Researcher: A loop leucine set among acidic side chains marks this site on GreA, a transcription elongation factor from Pseudomonadota.

The target sequence is: MGALFFGATVTVLNLDSDEEQTYRIVGDDEADFKQNLISVNSPIARGLIGKEEDDVVVIKTPGGEVEFEVIKVEYL

The starting minibinder, 83 residues long, is: SNENLSEEELNRAKAQRILQILANTAESLIERIKASGGDEALKEKLRRAKAAMERVAARKGVSLDQLIKQHADLYSRIADALQ

A model of the two together, with the target as the first chain:
Amino acid sequence: MGALFFGATVTVLNLDSDEEQTYRIVGDDEADFKQNLISVNSPIARGLIGKEEDDVVVIKTPGGEVEFEVIKVEYL
Amino acid sequence: SNENLSEEELNRAKAQRILQILANTAESLIERIKASGGDEALKEKLRRAKAAMERVAARKGVSLDQLIKQHADLYSRIADALQ
């Protein structure tokens, strides 16, 4: 079983901007970017599925590549 | 006055904080690699952390020579862990 799954709350550090962001991974029907609820099918969530704390990931998005470090994975 | 940091000074401060965070991540991975007897998945994570340090340094104007000098012990231990 991977570390990150549906319903996980993940905190990442954006390595370009030095900003932390927290997302909850949800289904398509529940997604709401303004509330940091991202679809499991989104590019960011796809890159984060199966990752755990201390992982460094590069995610290709339509706006370009973003690089994150996974700081914390929680199931609330 | 000392209150007017240049854009370059601010970028350098941000780079050092991010690089220290990544260096701490690399240190943790080295210890996990040792504890596991050389787990290949952990080595790949360490390679990614090292590459991230180098990409962050480049984006923030920190030369590779400066990065290596600032983290010389870490770089030596990364090489040992990846063997």
């Amino acid at each position: 079983m991977g570390a990150l799954f549906f319903g996980a709350t993940v905190t990442v550090l954006n390595l370009d901007s030095d900003e932390e962001q927290t997302y909850r991974i949800v289904g398509d029907d529940e997604a709401d970017f303004k509330q940091n609820l991202i679809s499991v099918n989104s590019p960011i969530a796809r890159g984060l599925i199966g990752k755990e704390e201390d992982d460094v990931v590069v995610i290709k998005t339509p706006g370009g590549e973003v690089e994150f470090e996974v700081i914390k994975v929680e199931y609330l | 006055s000392n209150e007017n940091l240049s854009e370059e000074e601010l970028n350098r401060a941000k780079a050092q904080r991010i690089l220290q965070i990544l260096a701490n991540t690399a240190e943790s991975l080295i210890e996990r690699i040792k504890a596991s007897g050389g787990d290949e998945a952990l080595k790949e994570k360490l390679r990614r952390a090292k590459a991230a340090m180098e990409r962050v340094a480049a984006r923030k104007g920190v030369s590779l020579d400066q990065l290596i000098k600032q983290h010389a012990d870490l770089y030596s231990r990364i090489a040992d862990a990846l063997q």

How do they meet?

Modeller: That leucine is the target's L15. From binder helix 1, I18 and L22 rest against it, while I21 meets target L13. Binder R17, K45, R55 and R59 form salt bridges with the surrounding acids. All structures and binding effects here are model predictions, and experiments might show otherwise.

Researcher: Each variant is compared with the incumbent, the best design so far. What does I18H/I21R do to the starting design?

Modeller: Predicted binding is weaker. Binder I18 lies against target L15 and D18, and I21 against L13, whereas the variant has no reliable placement. Putting polar side chains opposite leucines may spoil a hydrophobic patch, though the two mutations cannot be judged separately.

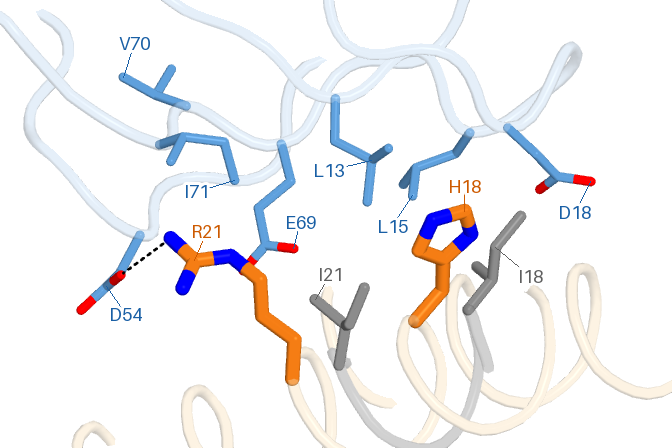
Binder mutations I18H/I21R, with old side chains in gray, new ones in orange, and target residues including L13, L15 and D18 in blue. Here and below, any dashes link polar atoms that lie close in one sampled model; some don't hold up in repeat predictions, and the text doesn't count them.

Researcher: What about K14Y/R59Y, in helices 1 and 2?

Modeller: It ranks far worse. Binder K14 only grazes target D18, but R59 forms salt bridges with target D16 and E67. The model cannot place the variant with confidence. An uncharged tyrosine cannot replace those bridges, which is a plausible cause, although K14Y may contribute.

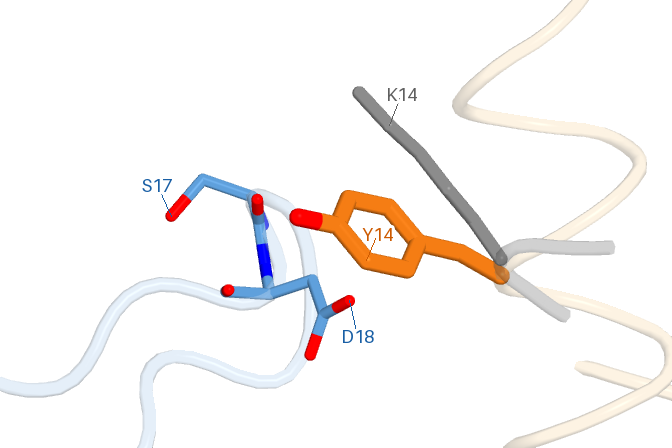
K14Y near target S17 and D18, with the variant laid onto the earlier design's pose.

Researcher: And K14Q/Q66E?

Modeller: This pair is predicted to be beneficial, and the variant becomes the incumbent. Binder Q14 hydrogen-bonds to the backbone of target S17 and sits against D18, which the lysine hardly reaches. Position 66, in helix 3, has no lasting target contact before or after. The glutamine amide suits an exposed loop backbone and seems the likelier contributor, but it is not isolated here.

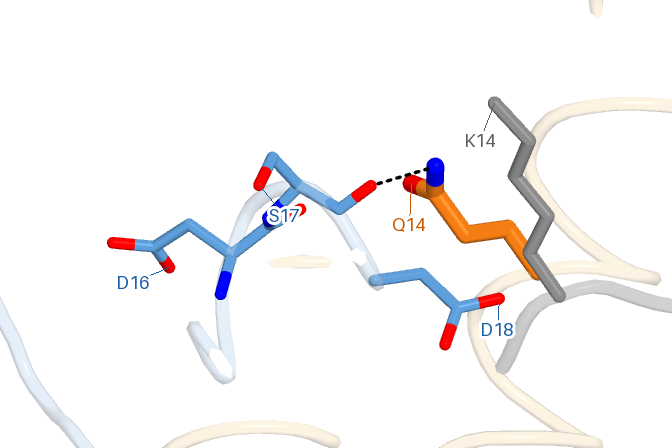
K14Q beside target D16, S17 and D18.

Researcher: How does R48K/K60Y, in helix 2, fare?

Modeller: By the model, it is much less likely to bind. Binder R48 only brushes target V56, while K60 hydrogen-bonds to the backbone of target D16. Tyrosine may be unable to reproduce that bond, but there is no dependable pose to show what either new residue does.

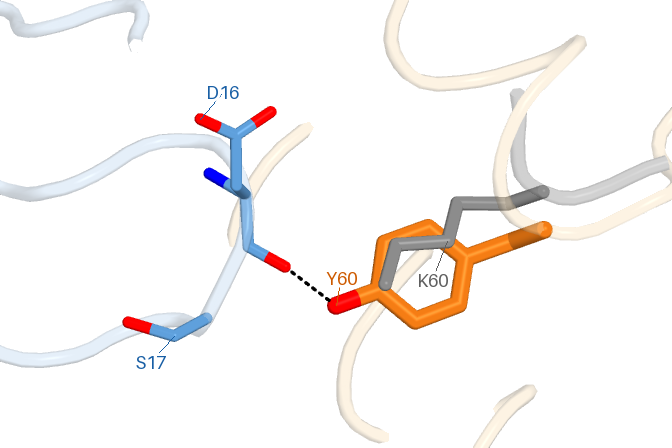
K60Y with target D16 and S17.

Researcher: What happens with Q14F alone?

Modeller: The modelled interaction gets much weaker. The hydrogen bond to target S17 and the packing against D18 disappear, and F14 finds no stable contact. Binder I18 also leaves target L15, and binder K60 loses its bond to the D16 backbone. This suggests that the glutamine helps seat the whole target loop, using a polar group that phenylalanine lacks.

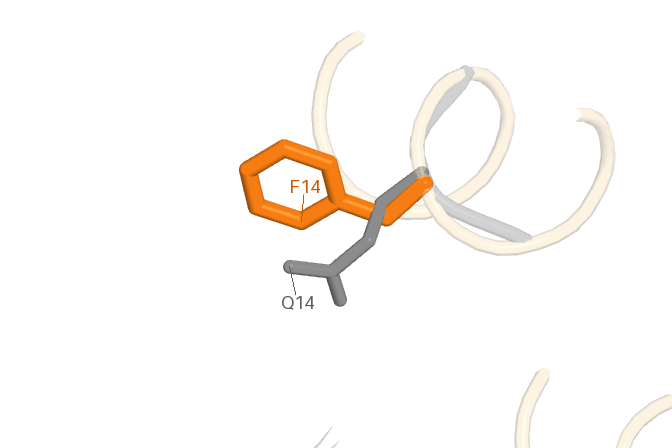
Q14F, with the old binder laid onto the new pose and no target residue close enough to draw.

Researcher: Suppose the mutations are T25I/A51K.

Modeller: That variant ranks far below the incumbent. In helix 1, T25 nestles against target D54 and E69 and hydrogen-bonds to E69, while A51 in helix 2 has no steady partner. The variant's position is uncertain. Isoleucine lacks threonine's hydroxyl, which could matter between acids, but the added lysine may also be at fault.

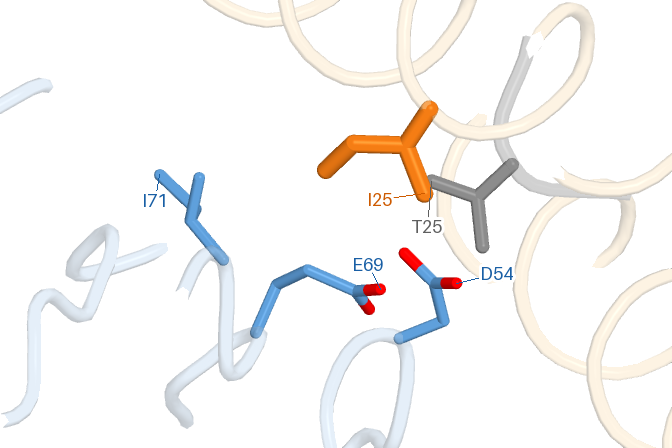
T25I among target D54, E69 and I71.

Researcher: What comes of K45Q/R48M, both in helix 2?

Modeller: Predicted binding is much weaker. Binder K45 bridges to target E52 and D55, whereas Q45 merely skims K51 and V56. Binder M48 settles on target V58, and the pose shifts. Helix 1 picks up contacts with target E20, L13 and the D54 backbone, but Q14 loses its bond to target S17, R17 its bridge to D18, and I18 its hold on L15. Removing the charge at 45 may release an anchor, or the methionine may favor the shifted arrangement.

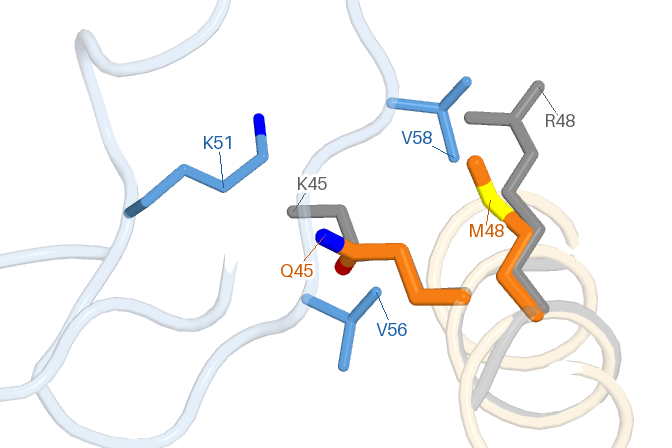
K45Q/R48M near target K51, V56 and V58, with the old binder laid onto the new pose.

Researcher: Back in helix 1, what about Q14G/I21L?

Modeller: It is predicted to be strongly deleterious. In the incumbent, Q14 engages target S17 and D18, and I21 touches target L13. No trustworthy pose emerges for the variant. Glycine removes the amide and tends to destabilize helices, which could explain the result, though leucine's different branching might matter too.

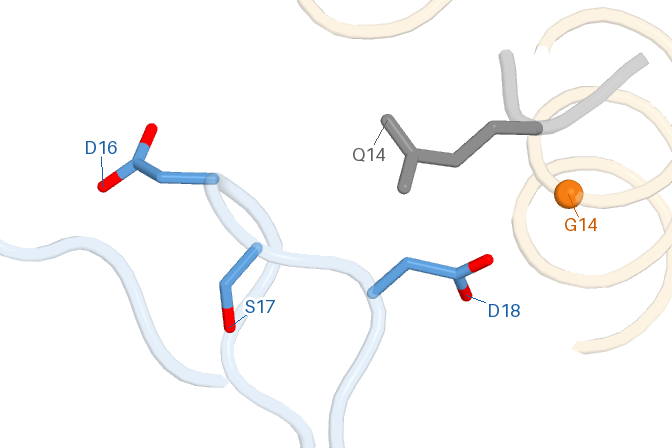
Q14G next to target D16, S17 and D18.

Researcher: And Q14K/T25I?

Modeller: This ranks far worse. Back as lysine, binder position 14 scarcely reaches target S17 and gives up the backbone bond. Binder I25 still lies against target D54 and E69, but without the hydrogen bond to E69. Each mutation removes a hydrogen bond, so both may share in the loss.

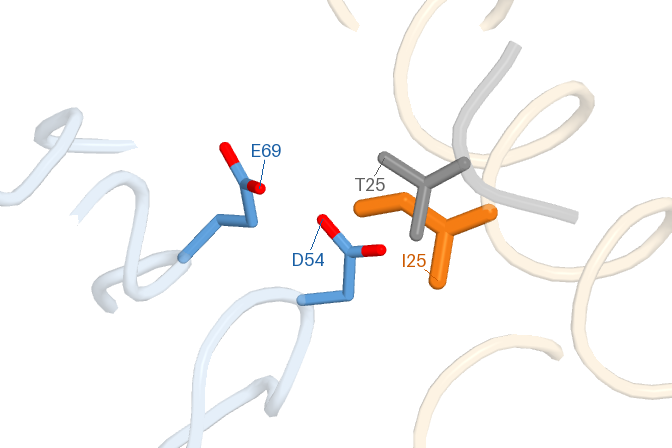
T25I with target D54 and E69.

Researcher: How about K45H/R59V, along helix 2?

Modeller: The model makes binding far less likely. Binder K45 pairs with target E52 and D55, while R59 pairs with D16 and E67 and, in this incumbent, bonds to the L15 backbone. The variant cannot be placed reliably. Histidine is mostly neutral and valine is short and nonpolar, so charge pairing probably suffers at both acidic patches.

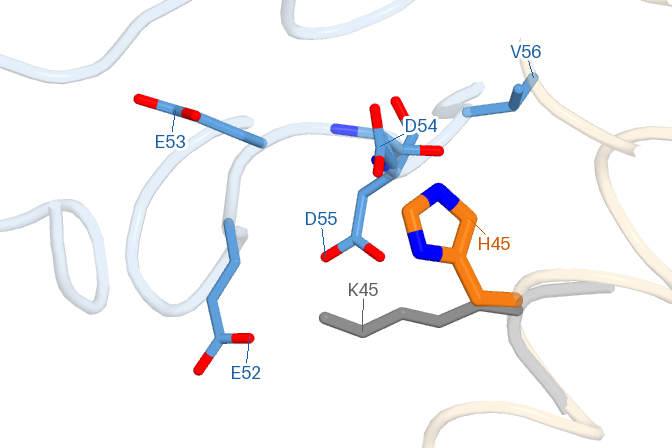
K45H near target E52, E53, D54 and D55, with the variant laid onto the earlier design's pose.

Researcher: What does A49M do, in the same helix?

Modeller: Predicted binding is stronger, so M49 joins Q14 and E66 in the incumbent. Alanine barely reaches target V56, whereas methionine packs against it, and binder L22 gains contact with target E69. The longer, flexible nonpolar side chain appears to fill spare room over the target's strand.

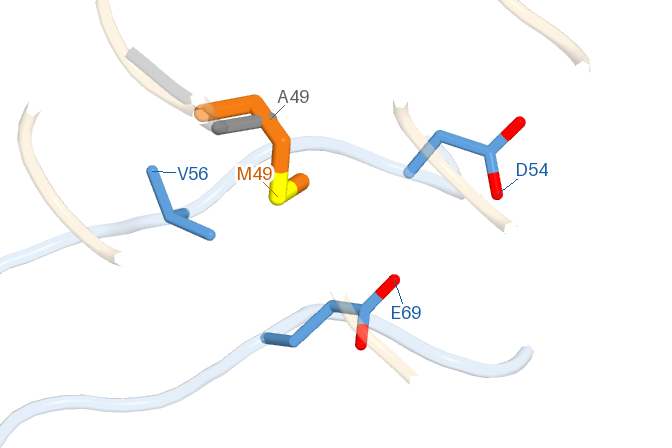
A49M beside target D54, V56 and E69.

Researcher: What is the outcome of R17N/V56R?

Modeller: The modelled interaction weakens sharply. Binder R17 in helix 1 lies along target D18 and forms a salt bridge with it. The binder's own V56, in helix 2, lightly touches target L15. With the new pose unresolved, I can only infer that losing the bridge, crowding a large charged group against the leucine, or both, is costly.

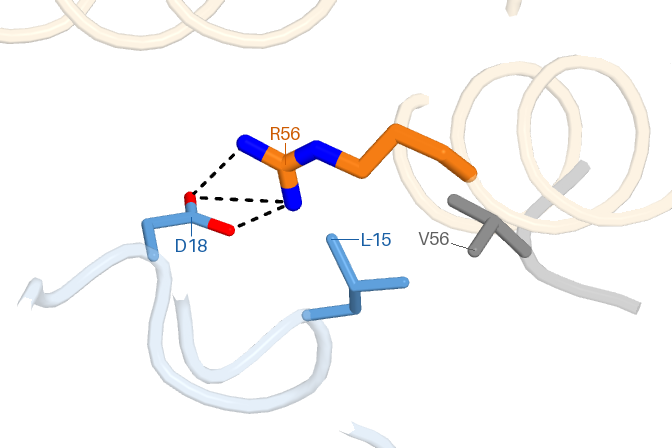
Binder V56R near target L15 and D18.

Researcher: And I21T/R48A?

Modeller: It ranks better, and both mutations are carried forward. Binder T21 keeps the contact that isoleucine makes with target L13. Binder R48, which in the M49 design bridges to target D55, becomes an alanine that just grazes target V56. Meanwhile binder K45 trades its packing on target D55 for a hydrogen bond to the E53 backbone. A smaller neighbor may let K45 settle differently, but the contacts do not clearly explain a gain that comes with a lost salt bridge, and neither mutation can take sole credit.

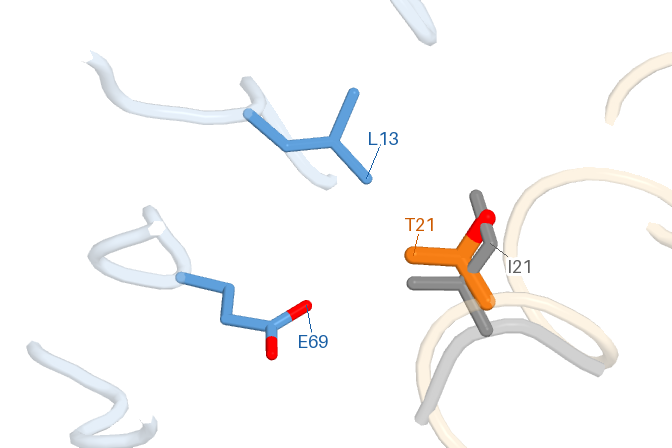
I21T with target L13 and E69.

Researcher: Where does T25I/R59E stand?

Modeller: Far below the incumbent in predicted binding. The mutations remove the binder hydroxyl that bonds to target E69 and the arginine that engages target D16, E67 and the L15 backbone. No convincing pose remains. Glutamate would be expected to repel those acids, though its effect is not separable from that of T25I.

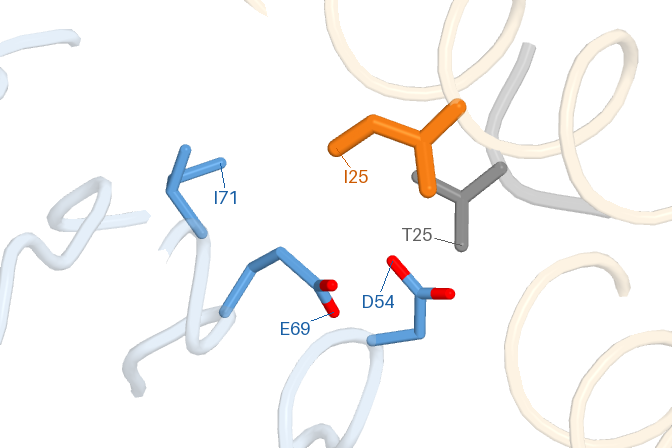
T25I alongside target D54, E69 and I71.

Researcher: What about L22K/M49V?

Modeller: The pair is predicted to be highly deleterious. Binder L22 in helix 1 covers target L15 and E69, and M49 now rests on target V56 and E69. The variant's contacts cannot be assigned with confidence. Lysine would bring a charge beside the target leucine, and valine may fall short of methionine's reach, as alanine does.

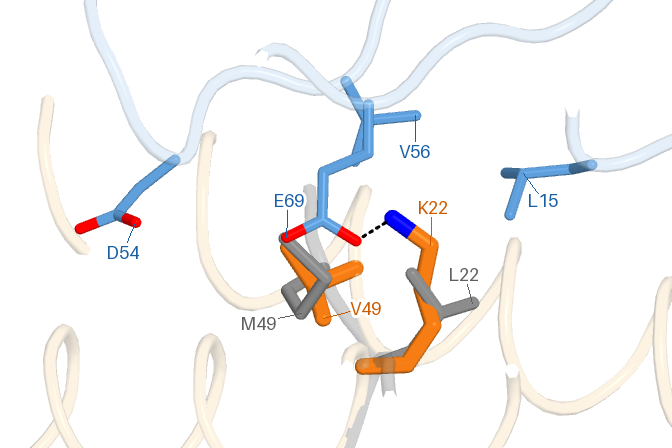
L22K/M49V among target L15, D54, V56 and E69.

Researcher: How does R17Y do by itself?

Modeller: It is less likely to bind, by the model. Tyrosine lies against target D18 but cannot keep arginine's salt bridge, and binder Q14 stops packing on D18 as well. Contact alone seems a poor substitute for a positive charge opposite this aspartate.

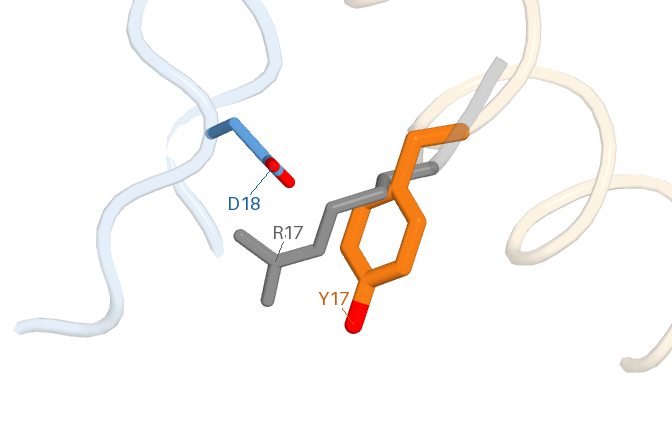
R17Y next to target D18.

Researcher: And V56I in the binder?

Modeller: The modelled interaction gets weaker. Valine packs against target L15 in this incumbent, and so does isoleucine. However, binder K45 loses its hydrogen bond to the backbone of target E53, and binder R59 its bond to that of L15. The extra carbon may nudge helix 2 enough to disturb these bonds, which depend on close geometry.

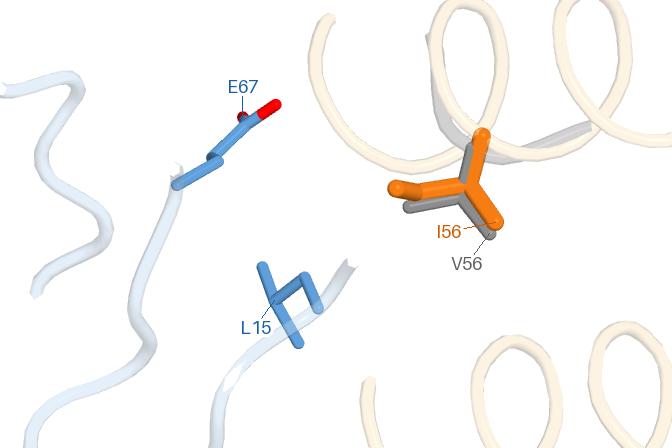
Binder V56I with target L15 and E67.

Researcher: Which design is best overall?

Modeller: The one carrying K14Q/I21T/R48A/A49M/Q66E. It ranks far better than the start, and its interface is predicted with confidence.

Its sequence is: SNENLSEEELNRAQAQRILQTLANTAESLIERIKASGGDEALKEKLRAMKAAMERVAARKGVSLDELIKQHADLYSRIADALQ

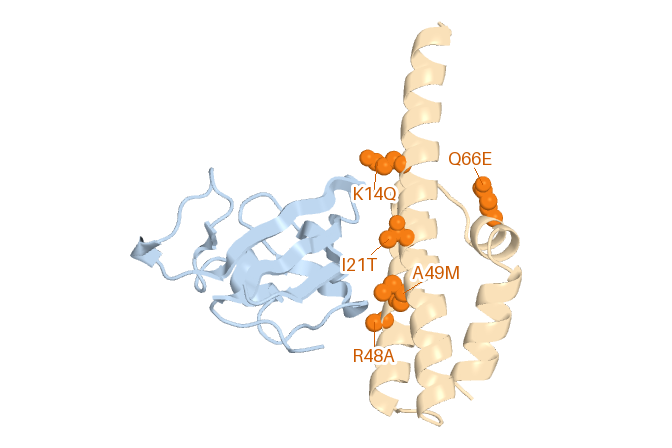
The whole final complex, with the target in pale blue, the binder in pale orange, and side chains that differ from the start as orange spheres.

Researcher: So what does this target want from a binder?

Modeller: The predictions favor a closely fitted nonpolar center. Binder I18, L22 and V56 surround target L15, while M49 and A52 cover target V56. Size matters in both directions, since methionine outranks alanine at binder position 49 but valine outranks isoleucine at 56. Threonine at 21 suffices against target L13, at least alongside alanine at 48.

Around that center, they favor long, positive side chains facing the target's acids: binder R17 with D18, R32 with D54, K45 with E52 and D55, R55 with E67, and R59 with D16 and E67. They also favor hydrogen bond donors, with binder Q14, R59 and K60 reaching the backbone of the target's L15 to S17 loop, K45 the backbone of E53, and T25 reaching E69.

The predictions argue against phenylalanine at binder position 14, tyrosine at 17 and extra bulk at 56. On the less direct evidence of paired mutations, they also disfavor placing charges against the target's leucines, removing the hydroxyl at binder position 25, and giving up the positive side chains at 45, 59 and 60.